The target is a DUF1508 domain-containing protein from Haloarcula: MDARDEPTARLGRRLETALEGALADSVSWTVTTDGPVIARLPDREFAFERADSPNGHRWTVVLRADGSVVSKFGQFETIDDVVETVESLVHSDVRYTVCCDG

The starting binder is an antibody Fv: VH: EVQLLESGGGLVQPGGSLRLSCAASGFTISNNFMSWVRQAPGKGLEWVSSIAPLRGRTYYADSVKGRFTISRDNSKNTLYLQMNSLRAEDTAVYYCARILVSASAAAIGLDVWGQGTTVTVSS VL: QAVLTQPASLSASPGASASLTCTLRSGISVGEYMIYWYQQKPGSPPQYLLRYLSDSNKQQGSGVPSRFSGSKDASANAGILLISGLQSEDEADYYCMIIDNIAAVFGGGTKLTVL

Computed backbone of the complex, before any changes:
């Protein structure tokens, strides 16, 4: 198995692409994969927990704010679903998605 | 002013179908998680389904998977719940609700509710 | 086992306090969840009251009197809604809720009677 195809490395790259596309350039963020995968935004973070099974990996997205867990999402069977969930949560942020009359 | 208005409820026989609608005003539904929550007569609240913003990933309670379909029409700013293979236990008031996500609190909750529409499944 | 358990009913006198509990099942910790509270009167949809994660992360709903407050009892694994200075209009059904995987998970509700 190629180390570049390792699931945590793939998730890290996918999250970076998603956050760069979803957030304004003025919003700082980081993704780290040197331990558990963590995506950090200015006032929240997403931690990604993996559970292995005979049929592959299952993922839980843990949303934290102010050092506390706020919500958990999952379990998800694919990295695509994990990334889509993070994109939806970031997009739903009123500060970044406030719209005029609907 | 943010408002949600449900419609489409009625009397239907077991095995029948109904489509509920929820017209939204004062905000754009495609930018929000939207939910259906139901309440059987004399009973508590039960989450039914949600749809995510953007690509519209859908989520369902186990009790309705395979029978109900949540969708939206962004041009009409309207949420739908297609209910097929209805059973007596689906009898309830169905509420449309918005899930608020607050960046500062990183919170997700049901902050805006419609008035509800009544579905009665009876032979 | 239900995820959130609330007593079915509670009675208290006008002017007194009522403490409504929302107990999470074993296997999940109240410290890890934002607890949402809703009030529902007959014939009406639920109305958002407040949410509580911690004293530094909580929110009162718009127009909700300050006599409504949230807290947690970690030893009981429970969220708490405190209503002080009870008034007759506080007679209602009260629901707690958490978000788990986008699903809104509700408690069974407590009918509060003010008599």
């Amino acid at each position: 198995m190629d180390a570049r195809d390792e699931p945590t490395a793939r998730l890290g790259r996918r999250l970076e692409t998603a956050l760069e596309g979803a957030l304004a350039d003025s919003v700082s963020w980081t993704v780290t994969t040197d331990g558990p995968v963590i995506a950090r935004l200015p006032d929240r973070e997403f931690a990604f927990e993996r559970a292995d099974s005979p049929n592959g990996h299952r993922w839980t997205v843990v949303l934290r704010a102010d050092g506390s867990v706020v919500s958990k999402f999952g379990q998800f069977e694919t990295i695509d679903d994990v990334v889509e969930t993070v994109e939806s949560l970031v997009h739903s942020d009123v500060r970044y998605t406030v719209c005029c009359d609907g | 002013e943010v408002q949600l208005l449900e419609s489409g409820g009625g009397l239907v026989q077991p095995g029948g179908s109904l489509r509920l609608s929820c017209a939204a005003s004062g905000f754009t539904i495609s930018n929000n998680f939207m939910s259906w929550v139901r309440q059987a007569p004399g009973k508590g609240l039960e989450w039914v389904s949600s749809i995510a913003p953007l690509r519209g990933r859908t989520y369902y309670a186990d009790s309705v998977k395979g029978r109900f379909t949540i969708s939206r029409d962004n041009s009409k700013n309207t949420l739908y719940l297609q209910m097929n293979s209805l059973r007596a236990e689906d009898t309830a008031v169905y509420y449309c609700a918005r899930i608020l996500v607050s960046a500062s609190a990183a919170a997700i909750g049901l902050d805006v509710w419609g008035q509800g529409t009544t579905v009665t499944v009876s032979s | 086992q239900a995820v959130l358990t609330q007593p079915a009913s509670l009675s208290a006198s006008p002017g007194a306090s009522a403490s409504l509990t929302c107990t999470l099942r074993s296997g999940i910790s109240v410290g890890e969840y934002m607890i949402y509270w809703y009030q529902q009167k007959p014939g009406s949809p639920p109305q958002y009251l407040l949410r509580y994660l911690s004293d530094s992360n909580k929110q009162q709903g718009s127009g909700v009197p300050s006599r409504f407050s949230g807290s947690k009892d970690a030893s009981a694994n429970a969220g708490i809604l405190l209503i002080s200075g009870l008034q007759s209009e506080d007679e209602a059904d009260y629901y707690c809720m958490i978000i788990d995987n986008i699903a809104a998970v509700f408690g069974g509700g407590t009918k509060l009677t003010v008599l």

The site combines a helical stretch of the target, running from Asp81 toward Arg95, with a strand from Ser68 to Phe73. VH mainly faces the helical stretch and VL the strand. Binder residues carry the label VH or VL, and unlabelled residues are the target's. Numbering is sequential along each chain and follows no antibody scheme. All structures and binding effects here are computed predictions, not laboratory measurements.

## Design 1: VH Pro53Arg

VH Pro53, in CDR-H2, rests against Ser88 and His91. Compared with the running best, at this point the starting design, the arginine variant is predicted to bind worse. It cannot be placed reliably on the target. A long, charged side chain probably fits poorly where a compact ring meets the helix.

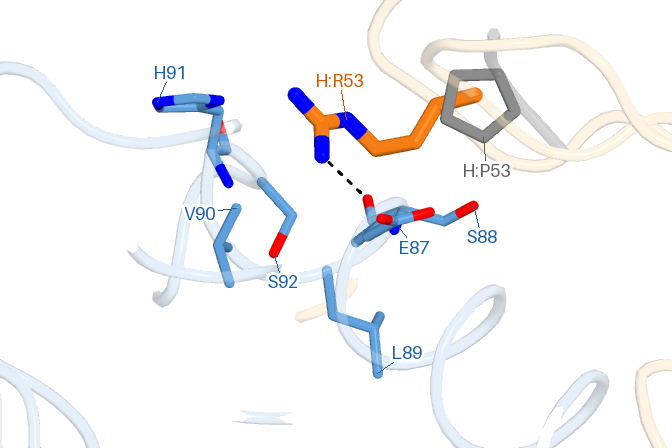
VH Pro53Arg, with the old side chain gray, the new one orange, and target residues, including Ser88 and His91, blue. Dashes in these pictures mark polar contacts in a single prediction; the text goes by what most predictions agree on, which may be fewer bonds.

## Design 2: VH Arg55Glu

VH Arg55, in the same loop, forms a salt bridge with Glu87. The sequence containing glutamate here is predicted to bind more loosely. Its placement is uncertain, but reversing the charge presumably turns an attraction into a repulsion.

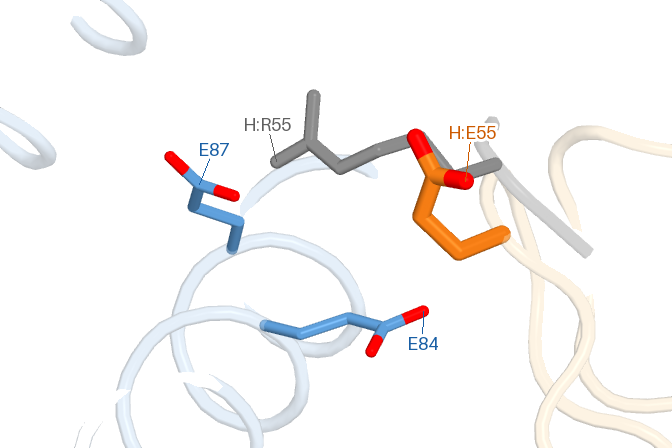
VH Arg55Glu beside target Glu84 and Glu87.

## Design 3: VH Phe33Val

VH Phe33, in CDR-H1, lies across Ser88, Leu89 and Ser92. Were the binder to take on valine, the expected result would be a loss of binding. No dependable arrangement emerges. Valine is also hydrophobic, but likely too short to cover the same surface.

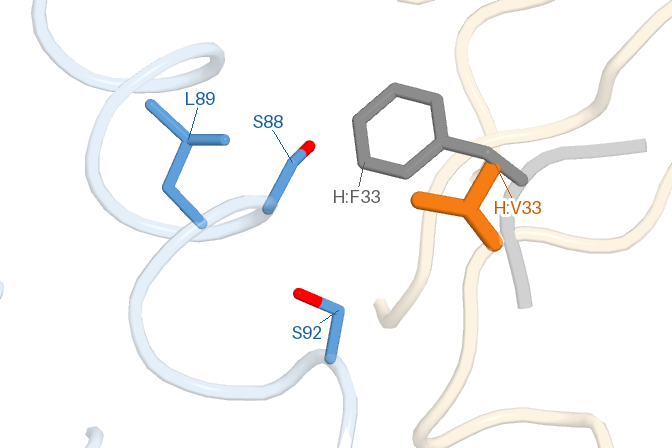
VH Phe33Val with target Ser88, Leu89 and Ser92.

## Design 4: VL Tyr33Phe

VL Tyr33, in CDR-L1, only grazes Val70. The modelled interface after the edit is plausibly as stable as before, and the edit is not kept. Phenylalanine brushes Val69 and Val70, while VH Pro53 loses its contact with His91. The tyrosine hydroxyl seems to contribute little.

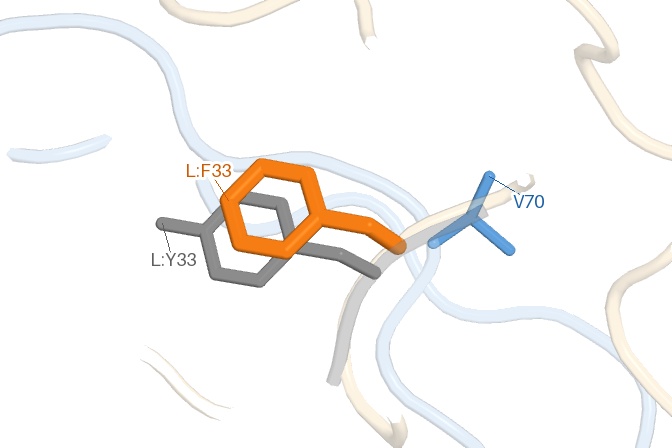
VL Tyr33Phe near target Val70.

## Design 5: VH Arg57Asn

VH Arg57, in CDR-H2, lies against Asp81 and Glu84 and forms a salt bridge with the former. By prediction, the asparagine variant probably binds worse. Its contacts cannot be assigned, though a shorter, neutral side chain would give up both reach and attraction to this acidic patch.

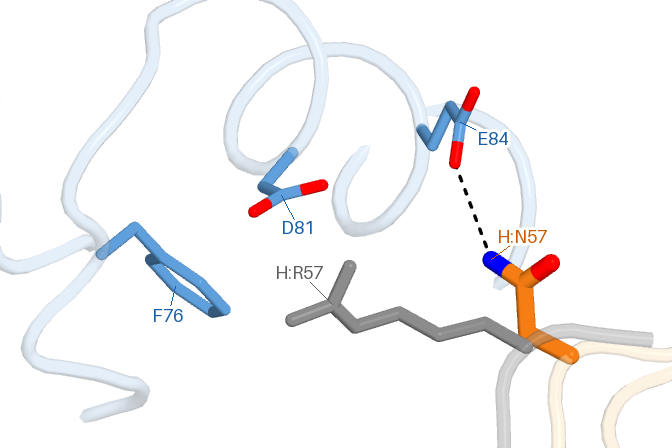
VH Arg57Asn with target Phe76, Asp81 and Glu84.

## Design 6: VH Leu54Ile

VH Leu54, in CDR-H2, leans on His91. Set against the running best, the isoleucine variant has worse predicted binding. It finds no well-defined position on the target. The two residues are isomers, so shape is the likely issue: isoleucine branches closer to the backbone and may fit the loop or the histidine ring less well.

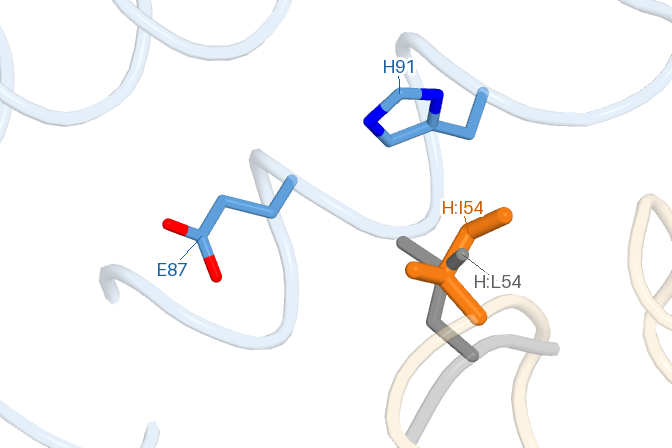
VH Leu54Ile beside target Glu87 and His91.

## Design 7: VH Pro53Gln

This edit puts glutamine in place of VH Pro53, which contacts Ser88 and His91. The resulting sequence is predicted to hold the target more loosely. Its placement is unreliable, as with arginine. Since glutamine is neutral, charge alone cannot explain both results, and proline's compactness or its restraint on the loop probably matters.

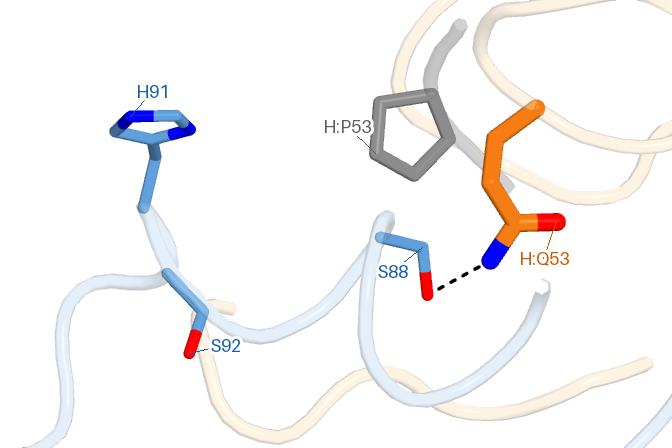
VH Pro53Gln with target Ser88, His91 and Ser92.

## Design 8: VL Met34Glu

VL Met34, in CDR-L1, makes only glancing contact with Val70. Were the binder to take on glutamate, the predicted result would be an improvement in binding. This becomes the running best, and the edit is carried forward.

VL Glu34 sits against Val70, and their backbones share a hydrogen bond. Elsewhere, VL Leu53 gains contact with Ser68, and VH Phe33 loses contact with Ser92. Because the new bond uses main-chain atoms, the gain may reflect how the loop settles along the strand more than any pairing of charges.

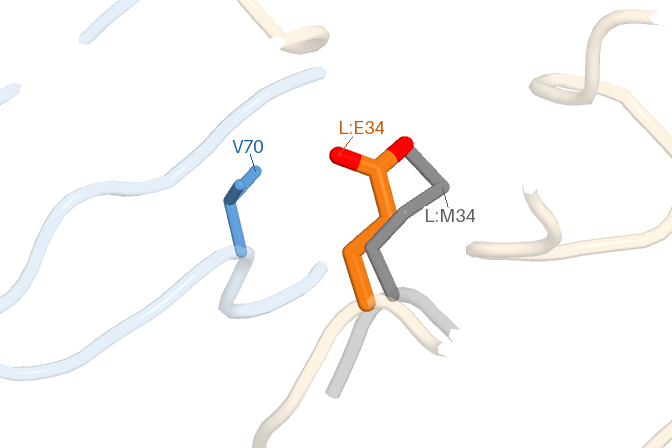
VL Met34Glu beside target Val70.

## Design 9: VH Ala105Asn

In the running best, VH Ala105 of CDR-H3 touches Arg44. The modelled interface after the edit is plausibly far less stable. No trustworthy picture of the complex results, but the space that holds a methyl group may be too tight for a larger, polar amide.

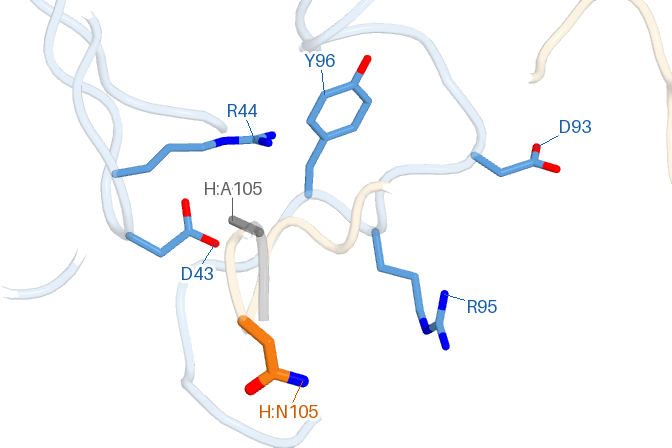
VH Ala105Asn with target residues including Arg44, Asp93 and Arg95.

## Design 10: VH Val101Glu

VH Val101, also in CDR-H3, rests on Ser92. The prediction is that the glutamate variant probably binds far worse. Its geometry is unresolved. Partly burying a negative charge, with Asp93 nearby, is a plausible cost.

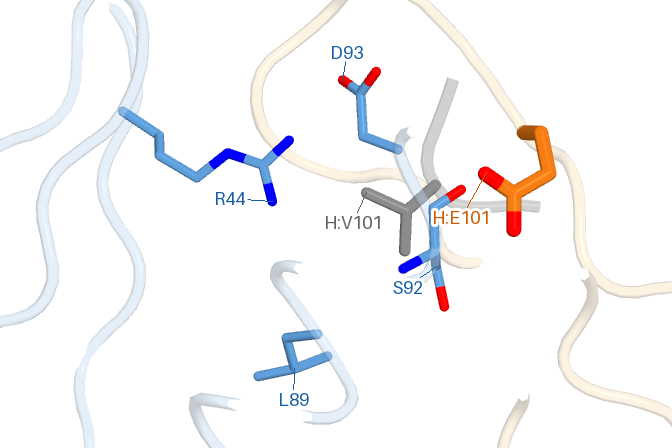
VH Val101Glu laid onto the earlier design's pose, with target Arg44, Leu89, Ser92 and Asp93.

## Design 11: VH Leu54Gln

Here glutamine replaces VH Leu54, the neighbour of His91. Against the running best, the variant's computed binding is judged far worse. Its contacts are too uncertain to read. Taken with the isoleucine result, this suggests that the position needs both leucine's hydrophobicity and its shape.

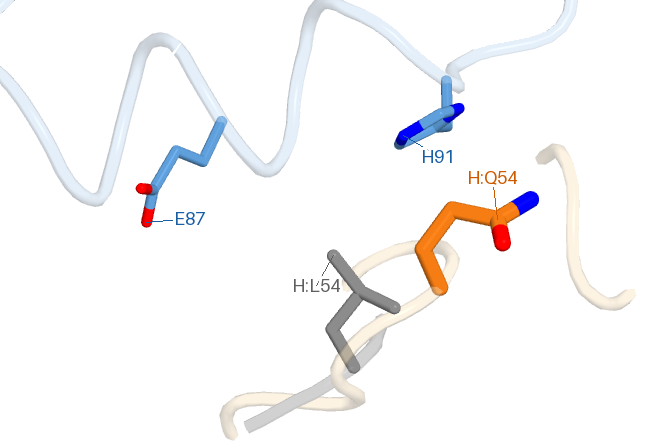
VH Leu54Gln near target Glu87 and His91.

## Design 12: VL Glu32Trp

VL Glu32, in CDR-L1, contacts Val69 and forms a salt bridge with Lys72. The sequence containing tryptophan is predicted to bind far more loosely. The new ring lies against both Val69 and Lys72, but the salt bridge is gone. Aromatic contact apparently cannot make up for the charge pair.

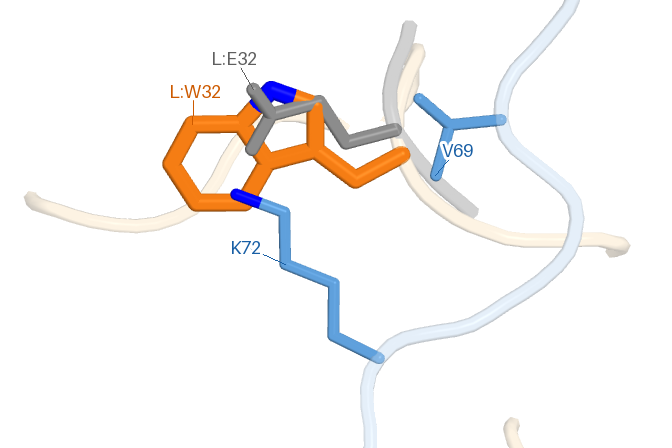
VL Glu32Trp with target Val69 and Lys72.

## Design 13: VL Asn101His

VL Asn101, in CDR-L3, makes a main-chain hydrogen bond with the backbone of Lys72, touches Phe73 and Gly74, and hydrogen-bonds to the Gly74 backbone. Were the binder to take on histidine, the expected result would be a large loss of binding. The variant has no reliable placement. The bulkier ring may be unable to reproduce asparagine's close hydrogen-bonding geometry.

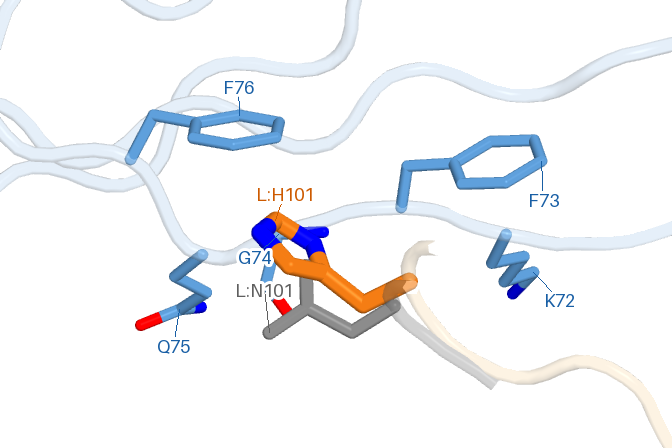
VL Asn101His laid onto the earlier design's pose, with target Lys72 through Phe76.

## Design 14: VH Ala52Arg

VH Ala52, in CDR-H2, just reaches Ser88. After the edit, the computed interface is plausibly less stable. Arginine forms salt bridges with Asp81 and Glu84, lies against Glu84, and hydrogen-bonds to Thr85 and the Asp81 backbone. These attractive contacts do not explain the outcome. The binder also sits differently on the target, which may cost more than the new bonds return.

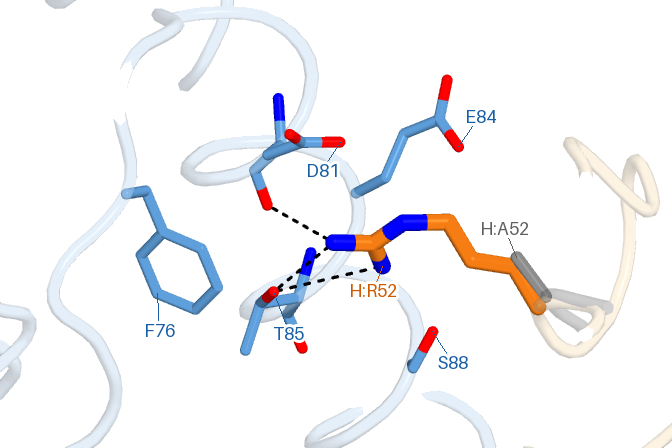
VH Ala52Arg, with the old binder laid onto the new pose and target residues including Asp81, Glu84 and Thr85.

## Design 15: VL Ile102Phe

VL Ile102, in CDR-L3, contacts Phe73. As modelled, the phenylalanine variant probably binds better. It becomes the running best, with VL Met34Glu retained. The ring keeps the Phe73 contact and also reaches Thr85, so it likely fills the space between strand and helix more fully.

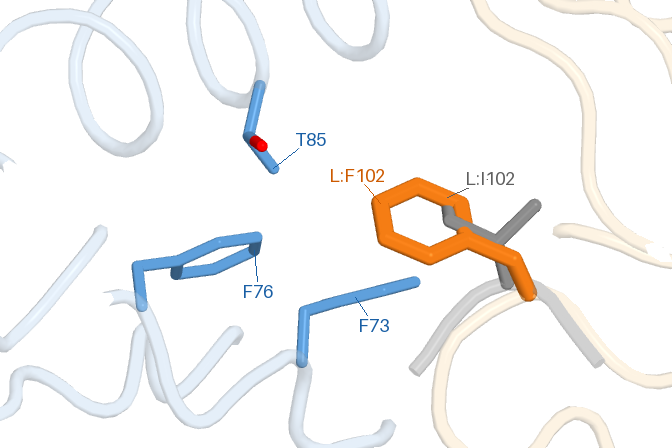
VL Ile102Phe with target Phe73, Phe76 and Thr85.

## Design 16: VH Ile108Asn

VH Ile108, in CDR-H3, also lies against Phe73. Compared with the running best, the asparagine variant is predicted to bind better, and the edit is kept. Asparagine makes no consistent contact with the target, so direct contacts do not explain the gain. An effect on the loop's shape or its exposure to water is possible.

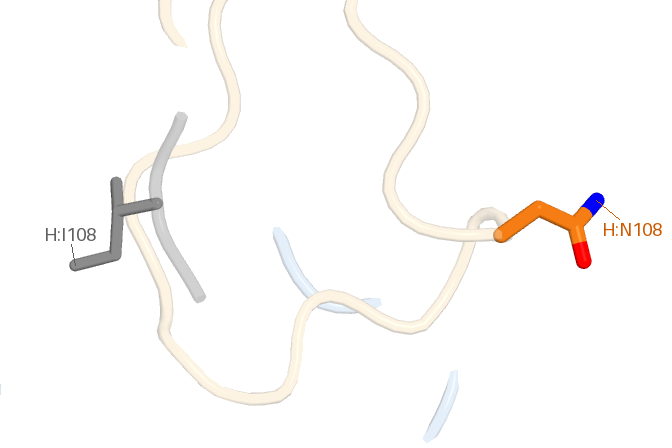
VH Ile108Asn, with the old binder laid onto the new pose and no target residue close enough to be drawn.

## What the predictions favor

The best design overall is design 16, which combines VL Met34Glu, VL Ile102Phe and VH Ile108Asn. Its predicted binding is far better than the starting design's, and its interface is modelled with confidence.

Its sequence is: VH: EVQLLESGGGLVQPGGSLRLSCAASGFTISNNFMSWVRQAPGKGLEWVSSIAPLRGRTYYADSVKGRFTISRDNSKNTLYLQMNSLRAEDTAVYYCARILVSASAAANGLDVWGQGTTVTVSS VL: QAVLTQPASLSASPGASASLTCTLRSGISVGEYEIYWYQQKPGSPPQYLLRYLSDSNKQQGSGVPSRFSGSKDASANAGILLISGLQSEDEADYYCMIIDNFAAVFGGGTKLTVL

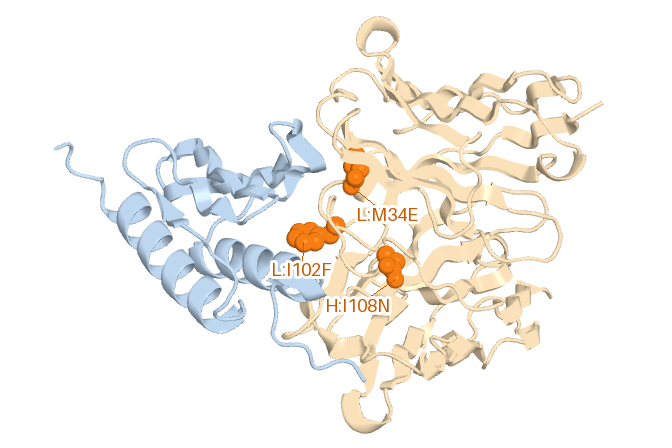
The whole final complex, with the target pale blue, the binder pale orange, and side chains that differ from the start as orange spheres.

Along the helix, the predictions favor positive charge facing the acidic residues: VH Arg55 pairs with Glu87, and VH Arg57 with Asp81 and Glu84. Further along, they favor closely fitted nonpolar shapes, with aromatic VH Phe33 over Ser88 and Leu89, compact VH Pro53 at Ser88, and VH Leu54 against Glu87 and His91. In CDR-H3, the small, nonpolar VH Val101 and VH Ala105 are preferred to the larger polar residues tried, while VH position 108 does better with asparagine than isoleucine for reasons that remain unclear.

Along the strand, they favor backbone hydrogen bonds, from VL Glu34 to Val70 and from VL Asn101 to Lys72. Beside these, acidic VL Glu32 pairs with Lys72, and aromatic VL Phe102 spans Phe73, Phe76 and Thr85.

The changes to avoid are those that remove the charge pairs, shrink or reshape the nonpolar contacts on the helix, or add bulk at VH Ala52, VH Ala105 or VL Asn101. Even a side chain that gains several bonds can weaken predicted binding, so each edit is best judged by the whole interface.